Designing a nanobody against a Bacillota aspartyl protease

The target, an aspartyl protease from Bacillota or possibly one domain of it: MKIDFRDGLLFTSISINFEGKEKVINNVIIDTGAAHSHISSDIAEEIGIVYENGDRLITMFGIGGEDFAFRKSVSQVKLGPLVFENYPLDFGFLDIENGINGLIGLDLLIQSKAVIDLGALKIHIKAS

The starting nanobody: EVQLVESGGGLVQAGGSLRLSCVASGIISPDDDLAWYRQPPGNERDWVATIEKGKTDYADSVKGRFTVSRDNAKNTLYLQMNSLEPEDTATYYCWDNDEVIWGQGTLVTVSS

The two are predicted to dock like this:
């Protein structure tokens, strides 16, 4: 999988499926500093992912203070060759000056046994 | 468009050998990273081996028994499988990491 390095960030893509609707999400950064993967709620709304009563609320802390996301399981997350079934993701507002649509965090990177080759700007998936 | 086509699967007795082939039907870069995955019956698809510019890596379960290789002139990826065990029974898939495409798979059945 190719990484696009621009503006000091590592961009790639993932796909999600929610209730039969599939979305390829571009401009997702690889973020080894994030514990959990996070998708823009604006992007997610295009395939019907919205907050519903009973969804877990997540408080996020950043430079600007605290912010909120909701956690919801999607039918599938595709990261290159891997498909994660019924996978929980966080959805919220991203302060995206540069068109950042999401973050791939350690939850996905560790489970996929991802190898990030910064010299070649590629990511390889070696989960077994 | 590029397609990957696996072949060489079949029924083999435990302790036997098979060689799988994956032929690309289009032009792929010699620099593409290629891999083999397998899906045992009723299970998820697991990584088996990768070849990256001649550098190989293997899952622990196949290390020392399987060898991945590539012939760039023939646009072909190979998997030499030796000392096969019943646990190696699976559909084997070819993966191109740069084109982000799967092959159709070839079934390997290892009988005891």
């Amino acid at each position: 999988m190719k990484i696009d390095f621009r503006d000091g960030l590592l961009f790639t893509s993932i796909s999600i499926n929610f209730e039969g609707k599939e979305k390829v999400i571009n401009n997702v950064i690889i973020d080894t500093g994030a514990a959990h993967s996070h998708i823009s709620s604006d992007i997610a709304e295009e395939i019907g992912i919205v907050y519903e009563n009973g969804d877990r609320l997540i408080t996020m802390f950043g430079i600007g203070g605290e912010d909120f996301a909701f956690r919801k399981s999607v039918s599938q997350v595709k990261l290159g060759p891997l498909v994660f079934e019924n996978y929980p993701l966080d959805f919220g507002f991203l302060d995206i000056e540069n068109g950042i649509n999401g973050l791939i965090g350690l939850d996905l990177l560790i489970q996929s046994k991802a190898v990030i080759d910064l010299g070649a700007l590629k990511i390889h998936i070696k989960a077994s | 468009e590029v397609q990957l086509v696996e072949s060489g699967g079949g029924l083999v007795q435990a302790g036997g050998s098979l060689r799988l082939s994956c032929v690309a039907s289009g032009i792929i870069s010699p620099d593409d990273d290629l891999a083999w995955y397998r899906q045992p019956p009723g299970n998820e698809r697991d990584w088996v081996a990768t070849i990256e510019k001649g550098k190989t890596d293997y899952a622990d379960s196949v290390k020392g028994r399987f060898t991945v290789s590539r012939d760039n002139a023939k646009n072909t990826l190979y998997l030499q499988m030796n000392s096969l065990e019943p646990e190696d029974t699976a559909t084997y898939y070819c993966w191109d990491n740069d084109e982000v495409i799967w092959g159709q798979g070839t079934l390997v059945t290892v009988s005891s």

The site centers on the target's strand residues Lys122, Ile123, His124 and Ile125 and the tail that follows, Lys126 to Ser128. Asp117, the N-terminal Met1 and Lys2, and a loop at Gly80 and Pro81 border it. Residues are numbered sequentially along each chain, not by an antibody scheme. All structures and outcomes here are computed predictions, untested by experiment.

In the starting binder, Asp31, Asp33 and Asp98 meet the target's Lys122, Asp57 pairs with Lys126, and Asp33, Glu52 and Asn97 touch His124. The binder's Tyr37, Trp95 and Trp102 rest on Pro81, while Tyr37, Trp47 and Asn97 hydrogen-bond to the target's backbone. Each step makes one swap in the current lead, the best design up to that point.

The first step is Val100Glu, in the binder's CDR3, where valine only grazes the target's Met1. Relative to the starting design, the variant is predicted to bind better. The glutamate lies properly against Met1. Its longer reach may help, as may a negative charge near the target's amino terminus and Lys2, although no salt bridge appears. Glu100 is carried forward in the current lead.

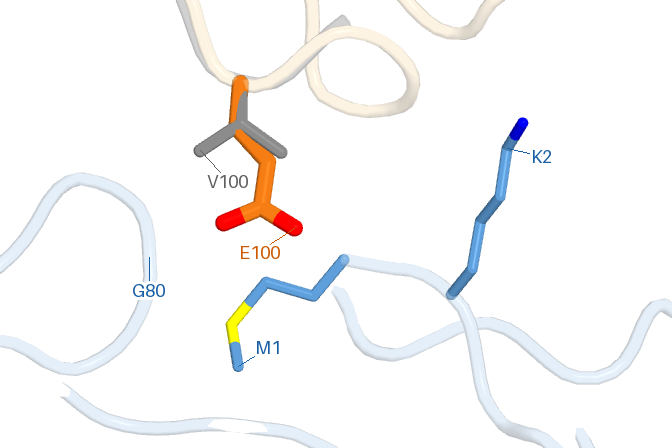
Val100Glu beside the target's Met1, Lys2 and Gly80, with the old side chain gray, the new one orange and target residues blue. Throughout, dashed lines are the polar contacts of just the one model drawn; only those that persist from model to model count as bonds in the text.

Glu52Asp shortens a CDR2 acid that sits close to the like charge of the target's Asp117. Judged against the current lead, it confers diminished predicted binding. The aspartate is still near Asp117, and the binder's Asp33 loses its salt bridge to Lys122. Shortening the side chain seems to leave the repulsion in place while disturbing a neighboring charge pair. Glu52 stays.

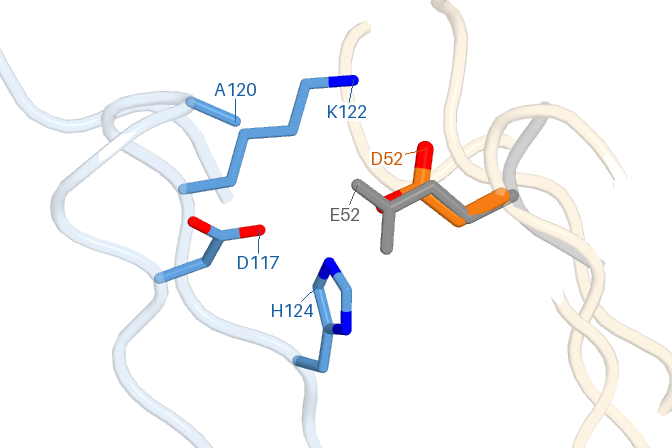
Glu52Asp with the target's Asp117, Ala120, Lys122 and His124.

Asp98Leu replaces a CDR3 acid that lies against the target's Lys2 and Lys122 and forms a salt bridge with the latter. The swap pushes predicted binding downward. Leucine touches both lysines but cannot pair with either charge. The binder's Glu52 picks up a bridge to Lys122 and Asp33 settles against that lysine, apparently without making up the loss.

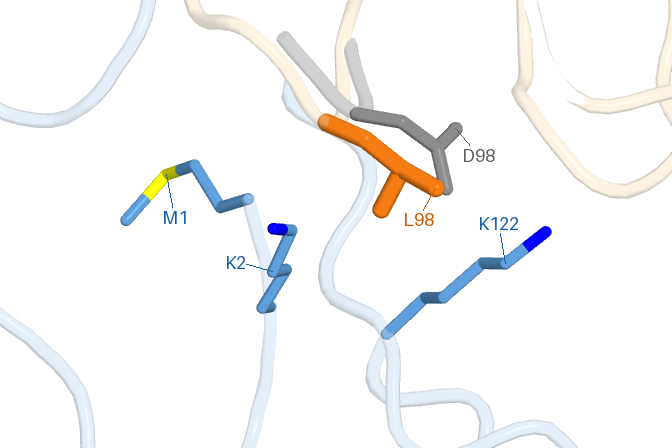
Asp98Leu with the target's Met1, Lys2 and Lys122.

Asp98Gly removes the same side chain, with its bridge to Lys122, altogether. Modelled binding after this swap is weaker. Glycine just brushes the target's Lys2 and no longer reaches Lys122. As with leucine, the missing charge is a likely cause, so Asp98 stays.

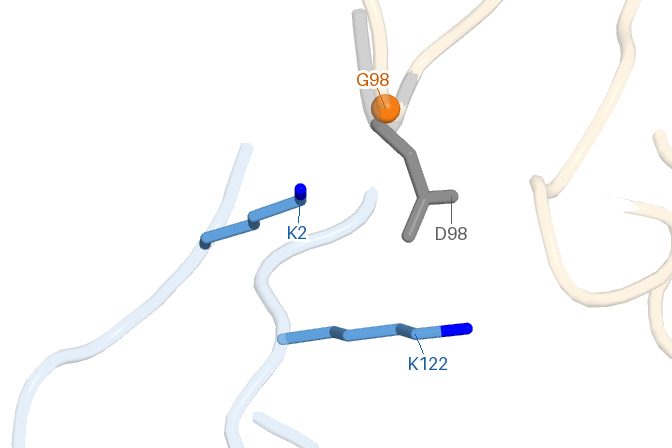
Asp98Gly with the target's Lys2 and Lys122.

Glu100Leu puts a hydrophobic side chain where the binder's glutamate rests on the target's Met1. Relative to the current lead, it is expected to bind far worse. Leucine hardly meets Met1, and the contacts around Lys122 rearrange: Asp33 loses its bridge, Asp98 no longer lies against the lysine, and Glu52 pairs with it. A methionine might seem to invite a greasy partner, but this corner of the target appears to prefer the acid.

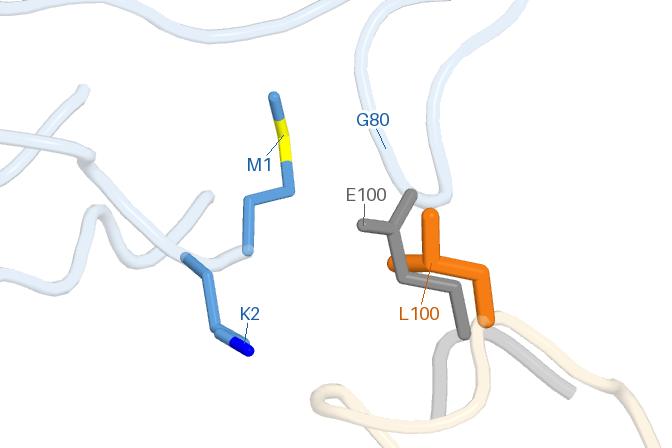
Glu100Leu with the target's Met1, Lys2 and Gly80.

Thr50Phe enlarges a CDR2 residue that has only glancing contact with the target's His124 and Lys126. Judged against the current lead, it confers improved binding in the model. The ring lies against both residues, while the binder's Asp33 shifts its close contact from His124 to Lys122. Alternate side chains along a strand point the same way, so His124 and Lys126 offer a shared surface, which a flat ring plausibly covers better than threonine can. Phe50 joins Glu100 in the current lead.

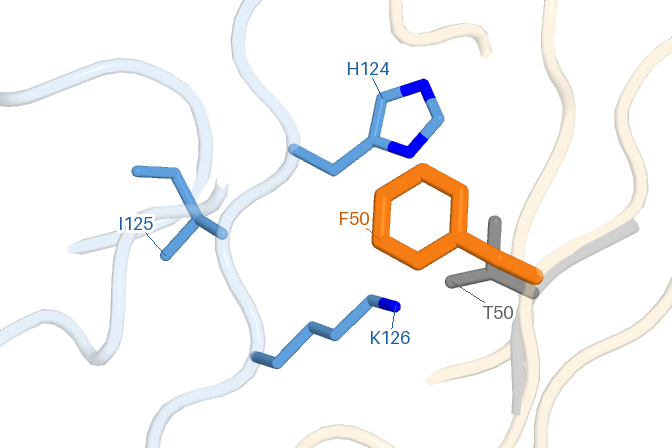
Thr50Phe with the target's His124, Ile125 and Lys126.

Asp98Asn keeps the shape of the binder's aspartate, which touches Lys2 and bridges to Lys122, but removes its charge. The swap pushes predicted binding sharply downward. Asparagine holds on to the target's Lys2 alone. Glu52 leaves His124 and pairs with Lys122, and Phe50 comes away from Lys126. Such a loss from so similar a shape suggests that the charge itself matters.

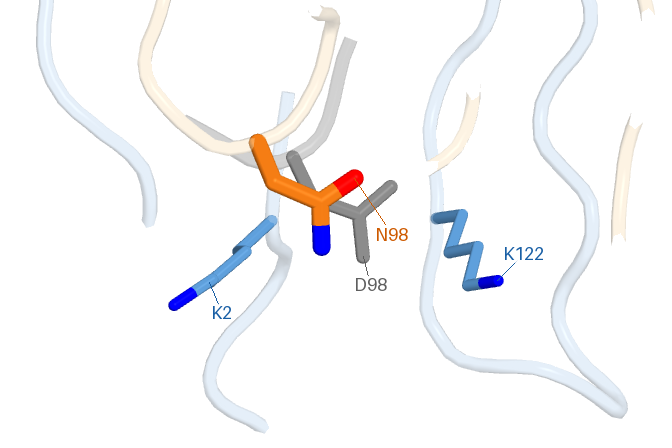
Asp98Asn with the target's Lys2 and Lys122.

Phe50Tyr adds a hydroxyl to the binder's ring over His124 and Lys126. Binding after this swap is expected to be weaker. Tyrosine keeps the contact with the target's His124 but not with Lys126, and Glu52 also slips off His124. The hydroxyl may need room or a polar partner that this spot lacks, displacing the ring. Phe50 stays.

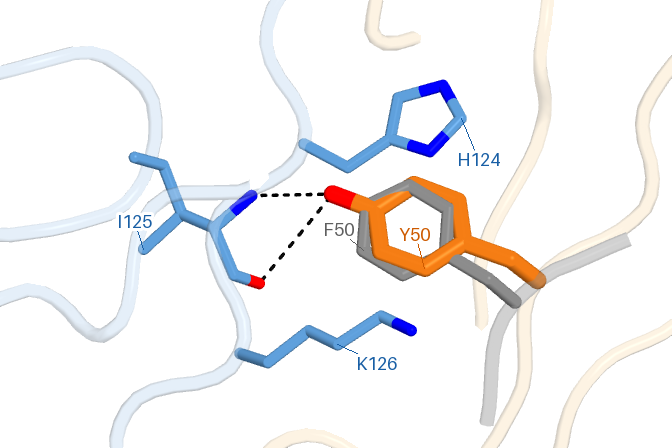
Phe50Tyr with the target's His124, Ile125 and Lys126.

Asn97Asp changes a CDR3 residue that hydrogen-bonds to the backbone of the target's Met1 and Ile123, including a main-chain pairing with Met1. Relative to the current lead, it is predicted to bind far worse. Aspartate retains a bond to the Met1 backbone but loses the main-chain pairing and the link to Ile123. Asp98 gains a bridge to Lys2, yet Asp31's bond to Lys122, Asp33's bond to His124 and Glu52's contact with His124 all go. Asparagine's amide can donate a hydrogen bond to a backbone carbonyl and a carboxylate cannot, which may explain why an extra acid is unwelcome even among lysines.

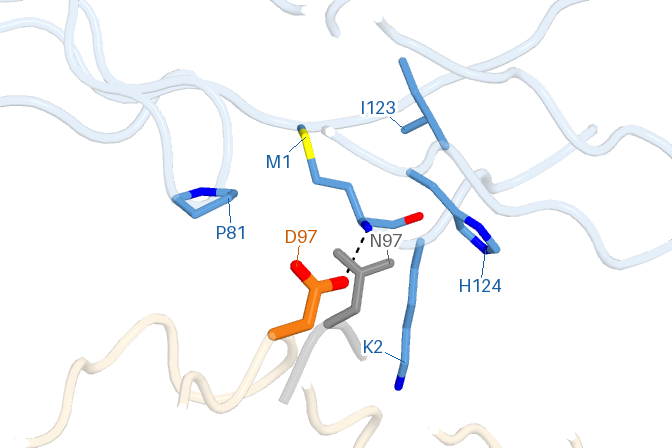
Asn97Asp with the target's Met1, Lys2, Pro81, Ile123 and His124.

Glu100Tyr offers the target's Met1 an aromatic ring in place of the glutamate lying against it. Judged against the current lead, it confers greatly diminished predicted binding. Tyrosine still touches Met1, but the far end of the interface loosens: the binder's Asp46 leaves Ser128, Trp47 loses its backbone bond to Ala127, and Phe50 leaves Lys126. The ring may shift the whole binder. Taken with valine and leucine, this suggests that position 100 benefits from charge more than from bulk.

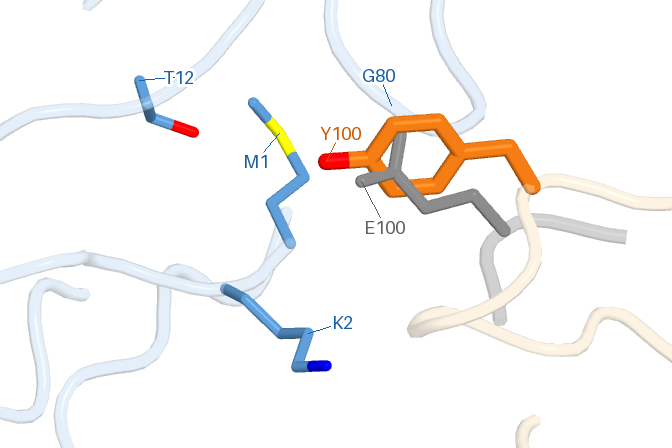
Glu100Tyr with the target's Met1, Lys2, Thr12 and Gly80.

Asp33Glu lengthens a CDR1 acid that lies against the target's Lys122, forms a salt bridge with it and hydrogen-bonds to His124. The swap pushes modelled binding far downward. Glutamate keeps the bond to His124 and presses against it, but gives up Lys122, which pairs with Glu52. Phe50 and Glu52 both lose His124, and Trp47 loses its bond to Ala127. The extra methylene seems to overshoot the lysine and crowd the histidine, so the same charge is not enough.

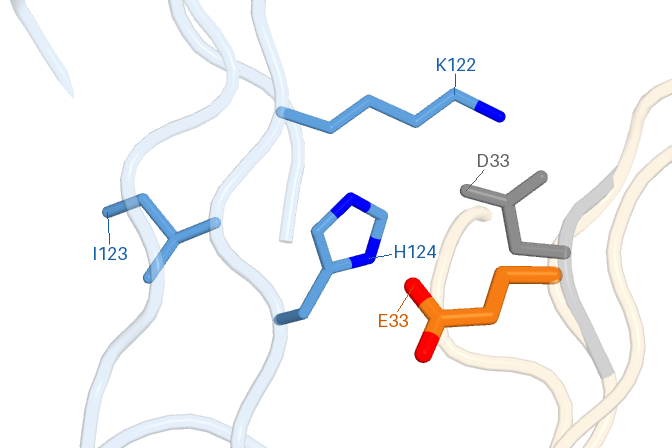
Asp33Glu with the target's Lys122, Ile123 and His124.

Trp95Ile trades the large CDR3 ring on the target's Gly80 and Pro81 for a smaller, branched side chain. Predicted binding after this swap is much weaker. The model finds no reliable placement for the binder, so there are no new contacts to read. Glycine and proline present a compact surface suited to a broad aromatic face, and that fit may anchor the complex. Tryptophan could also be supporting the binder's own structure.

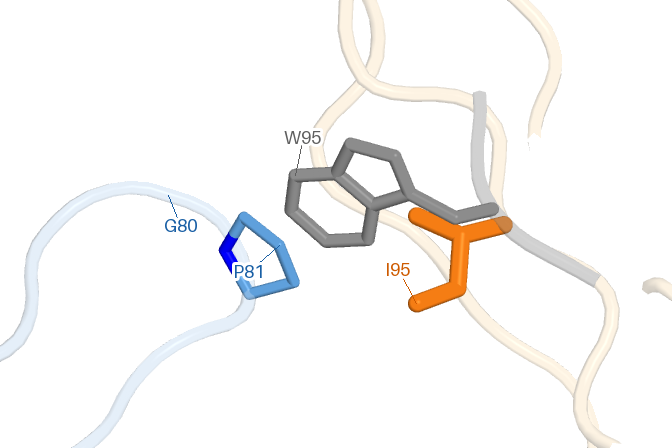
Trp95Ile with the target's Gly80 and Pro81.

Asp33Asn neutralizes the binder's acid between Lys122 and His124 without changing its length. Relative to the current lead, it is expected to bind worse. Asparagine only skims both target residues, with neither the salt bridge nor the hydrogen bond. Glu52 moves from His124 to pair with Lys122, and Asn97 comes against His124. Alongside the glutamate result, this implies that position 33 needs both the charge and the short reach.

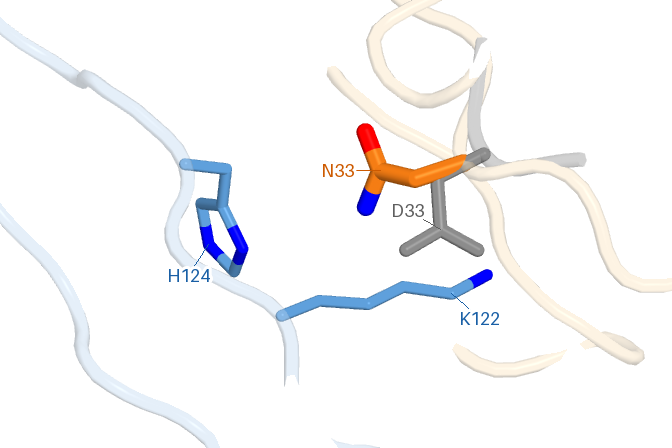
Asp33Asn with the target's Lys122 and His124.

Asp57Gly deletes the CDR2 side chain that forms a salt bridge with the target's Lys126. Judged against the current lead, it confers much poorer binding in the model. Glycine makes no lasting contact with the target. Further along the strand, Phe50 loses His124, Asp33 moves off Lys122 and onto His124, and Glu52 pairs with the lysine. The bridge to Lys126 may help hold the binder in register, and glycine's flexibility could add to the cost.

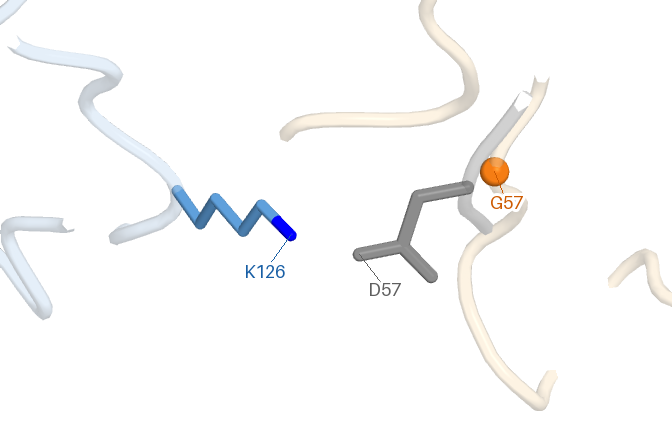
Asp57Gly with the target's Lys126.

Asp98Ser places a small, neutral, polar residue where the binder's aspartate meets Lys2 and bridges to Lys122. The swap pushes predicted binding steeply downward. Serine scarcely reaches either target lysine, and as with asparagine, Glu52 trades His124 for Lys122 while Phe50 loses Lys126. Every neutral replacement here forfeits the bridge and fares worse, which points to the charge. The sizes of the losses are harder to compare, since leucine and glycine were tried before Phe50 was present.

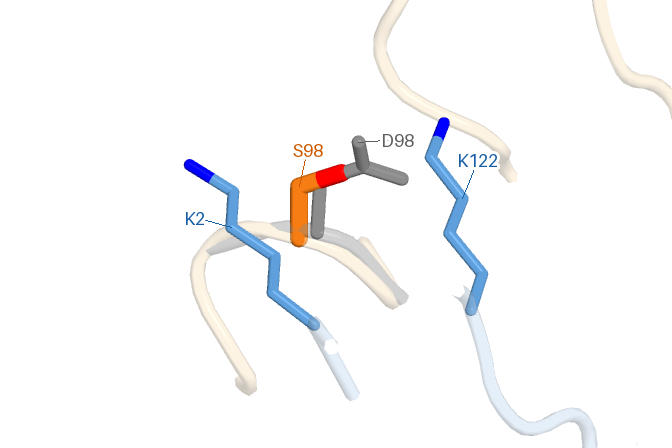
Asp98Ser with the target's Lys2 and Lys122.

Asp57Gln replaces the binder's charged partner for Lys126 with a longer, neutral amide. Computed binding after this swap is weaker. Glutamine hydrogen-bonds to the target's Lys126, but the salt bridge is gone and Phe50 no longer rests on that lysine. The drop is milder than with glycine, consistent with a hydrogen bond recovering part of what the charge pair provides. Asp57 stays.

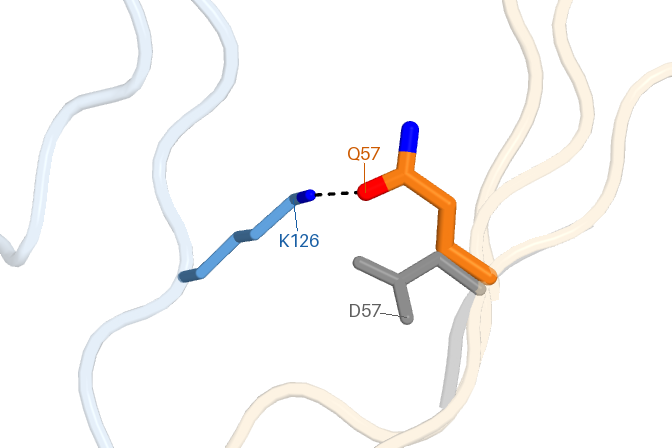
Asp57Gln with the target's Lys126.

Phe50Val exchanges the binder's ring across His124 and Lys126 for a small hydrophobic side chain. Relative to the current lead, it is predicted to bind worse. Valine only grazes the target's Lys126, and Asp33 moves back against His124, much as when threonine held the position. Hydrophobicity alone seems insufficient without the reach to span both residues.

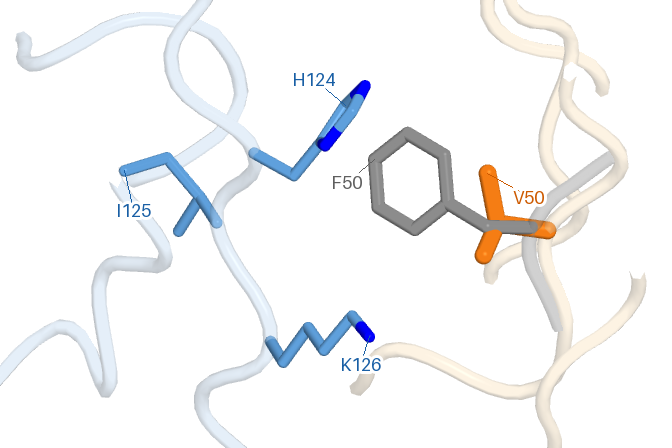
Phe50Val with the target's His124, Ile125 and Lys126.

Asp33Val makes the binder's polar partner for Lys122 and His124 nonpolar. Judged against the current lead, it confers reduced predicted binding. Valine sits against the target's His124 but can form neither the hydrogen bond nor the salt bridge, and Glu52 loses its contact with the histidine. The lost polar interactions are the likely cost. That valine and asparagine do less harm than glutamate fits the idea that extra length is especially disruptive here.

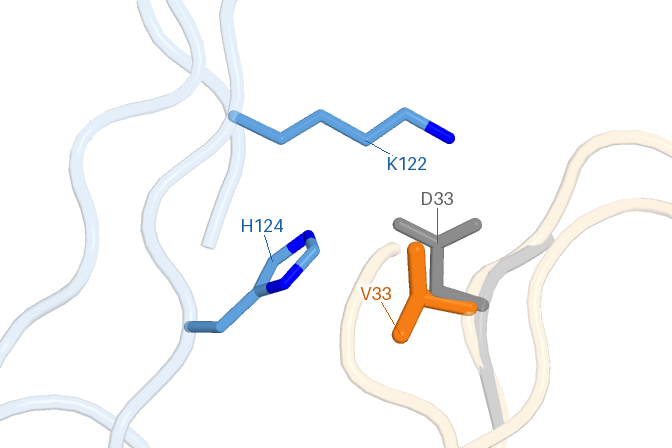
Asp33Val with the target's Lys122 and His124.

Trp95Gln puts a flexible polar side chain in place of the binder's ring on Gly80 and Pro81. The swap pushes predicted binding a long way downward. As with isoleucine, the model cannot settle on a binding arrangement, so contacts cannot explain the result. With both an aliphatic and a polar substitute faring so poorly, the large aromatic face is plausibly what counts. Trp95 stays.

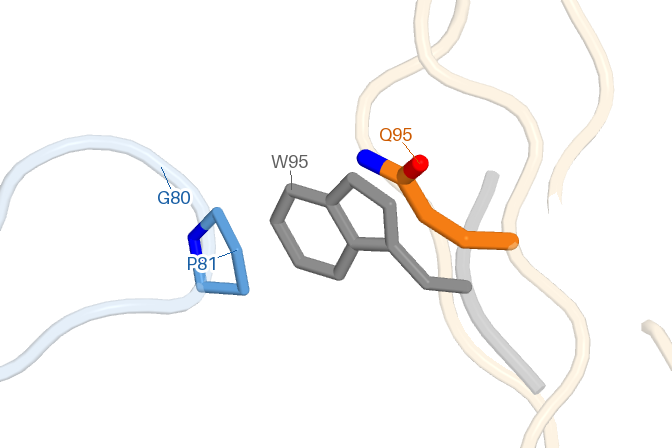
Trp95Gln with the target's Gly80 and Pro81.

The best design overall carries Thr50Phe + Val100Glu. It is predicted to bind far better than the starting nanobody, with moderate confidence in the modelled interface.

Its sequence: EVQLVESGGGLVQAGGSLRLSCVASGIISPDDDLAWYRQPPGNERDWVAFIEKGKTDYADSVKGRFTVSRDNAKNTLYLQMNSLEPEDTATYYCWDNDEEIWGQGTLVTVSS

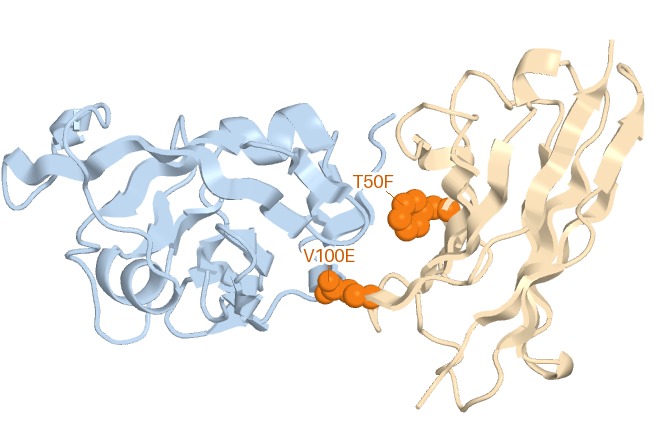
The whole final complex, with the target pale blue, the binder pale orange and the side chains that differ from the start shown as orange spheres.

The predictions favor a binder that meets this target's lysines with well-placed acids: Asp33 and Asp98 for Lys122, and Asp57 for Lys126. They also favor Glu100 beside Met1, an uncharged Asn97 bonding to the backbone of Met1 and Ile123, Phe50 spanning His124 and Lys126, and Trp95 covering Gly80 and Pro81. The binder's Asp31, Tyr37, Asp46, Trp47 and Trp102 complete the modelled interface but were never varied. Glu52 does better than aspartate, though it remains near the target's Asp117 and no neutral residue was tried there.

The predictions argue against neutralizing the salt-bridging aspartates, lengthening Asp33, charging position 97, putting hydrophobic bulk at 100, shrinking or hydroxylating Phe50, and giving up the ring at 95. A new salt bridge is not in itself a good sign, since Glu52 pairs with Lys122 only in variants predicted to bind worse. What the model favors is each acid at the right reach from its partner, with aromatic rings covering the surfaces alongside.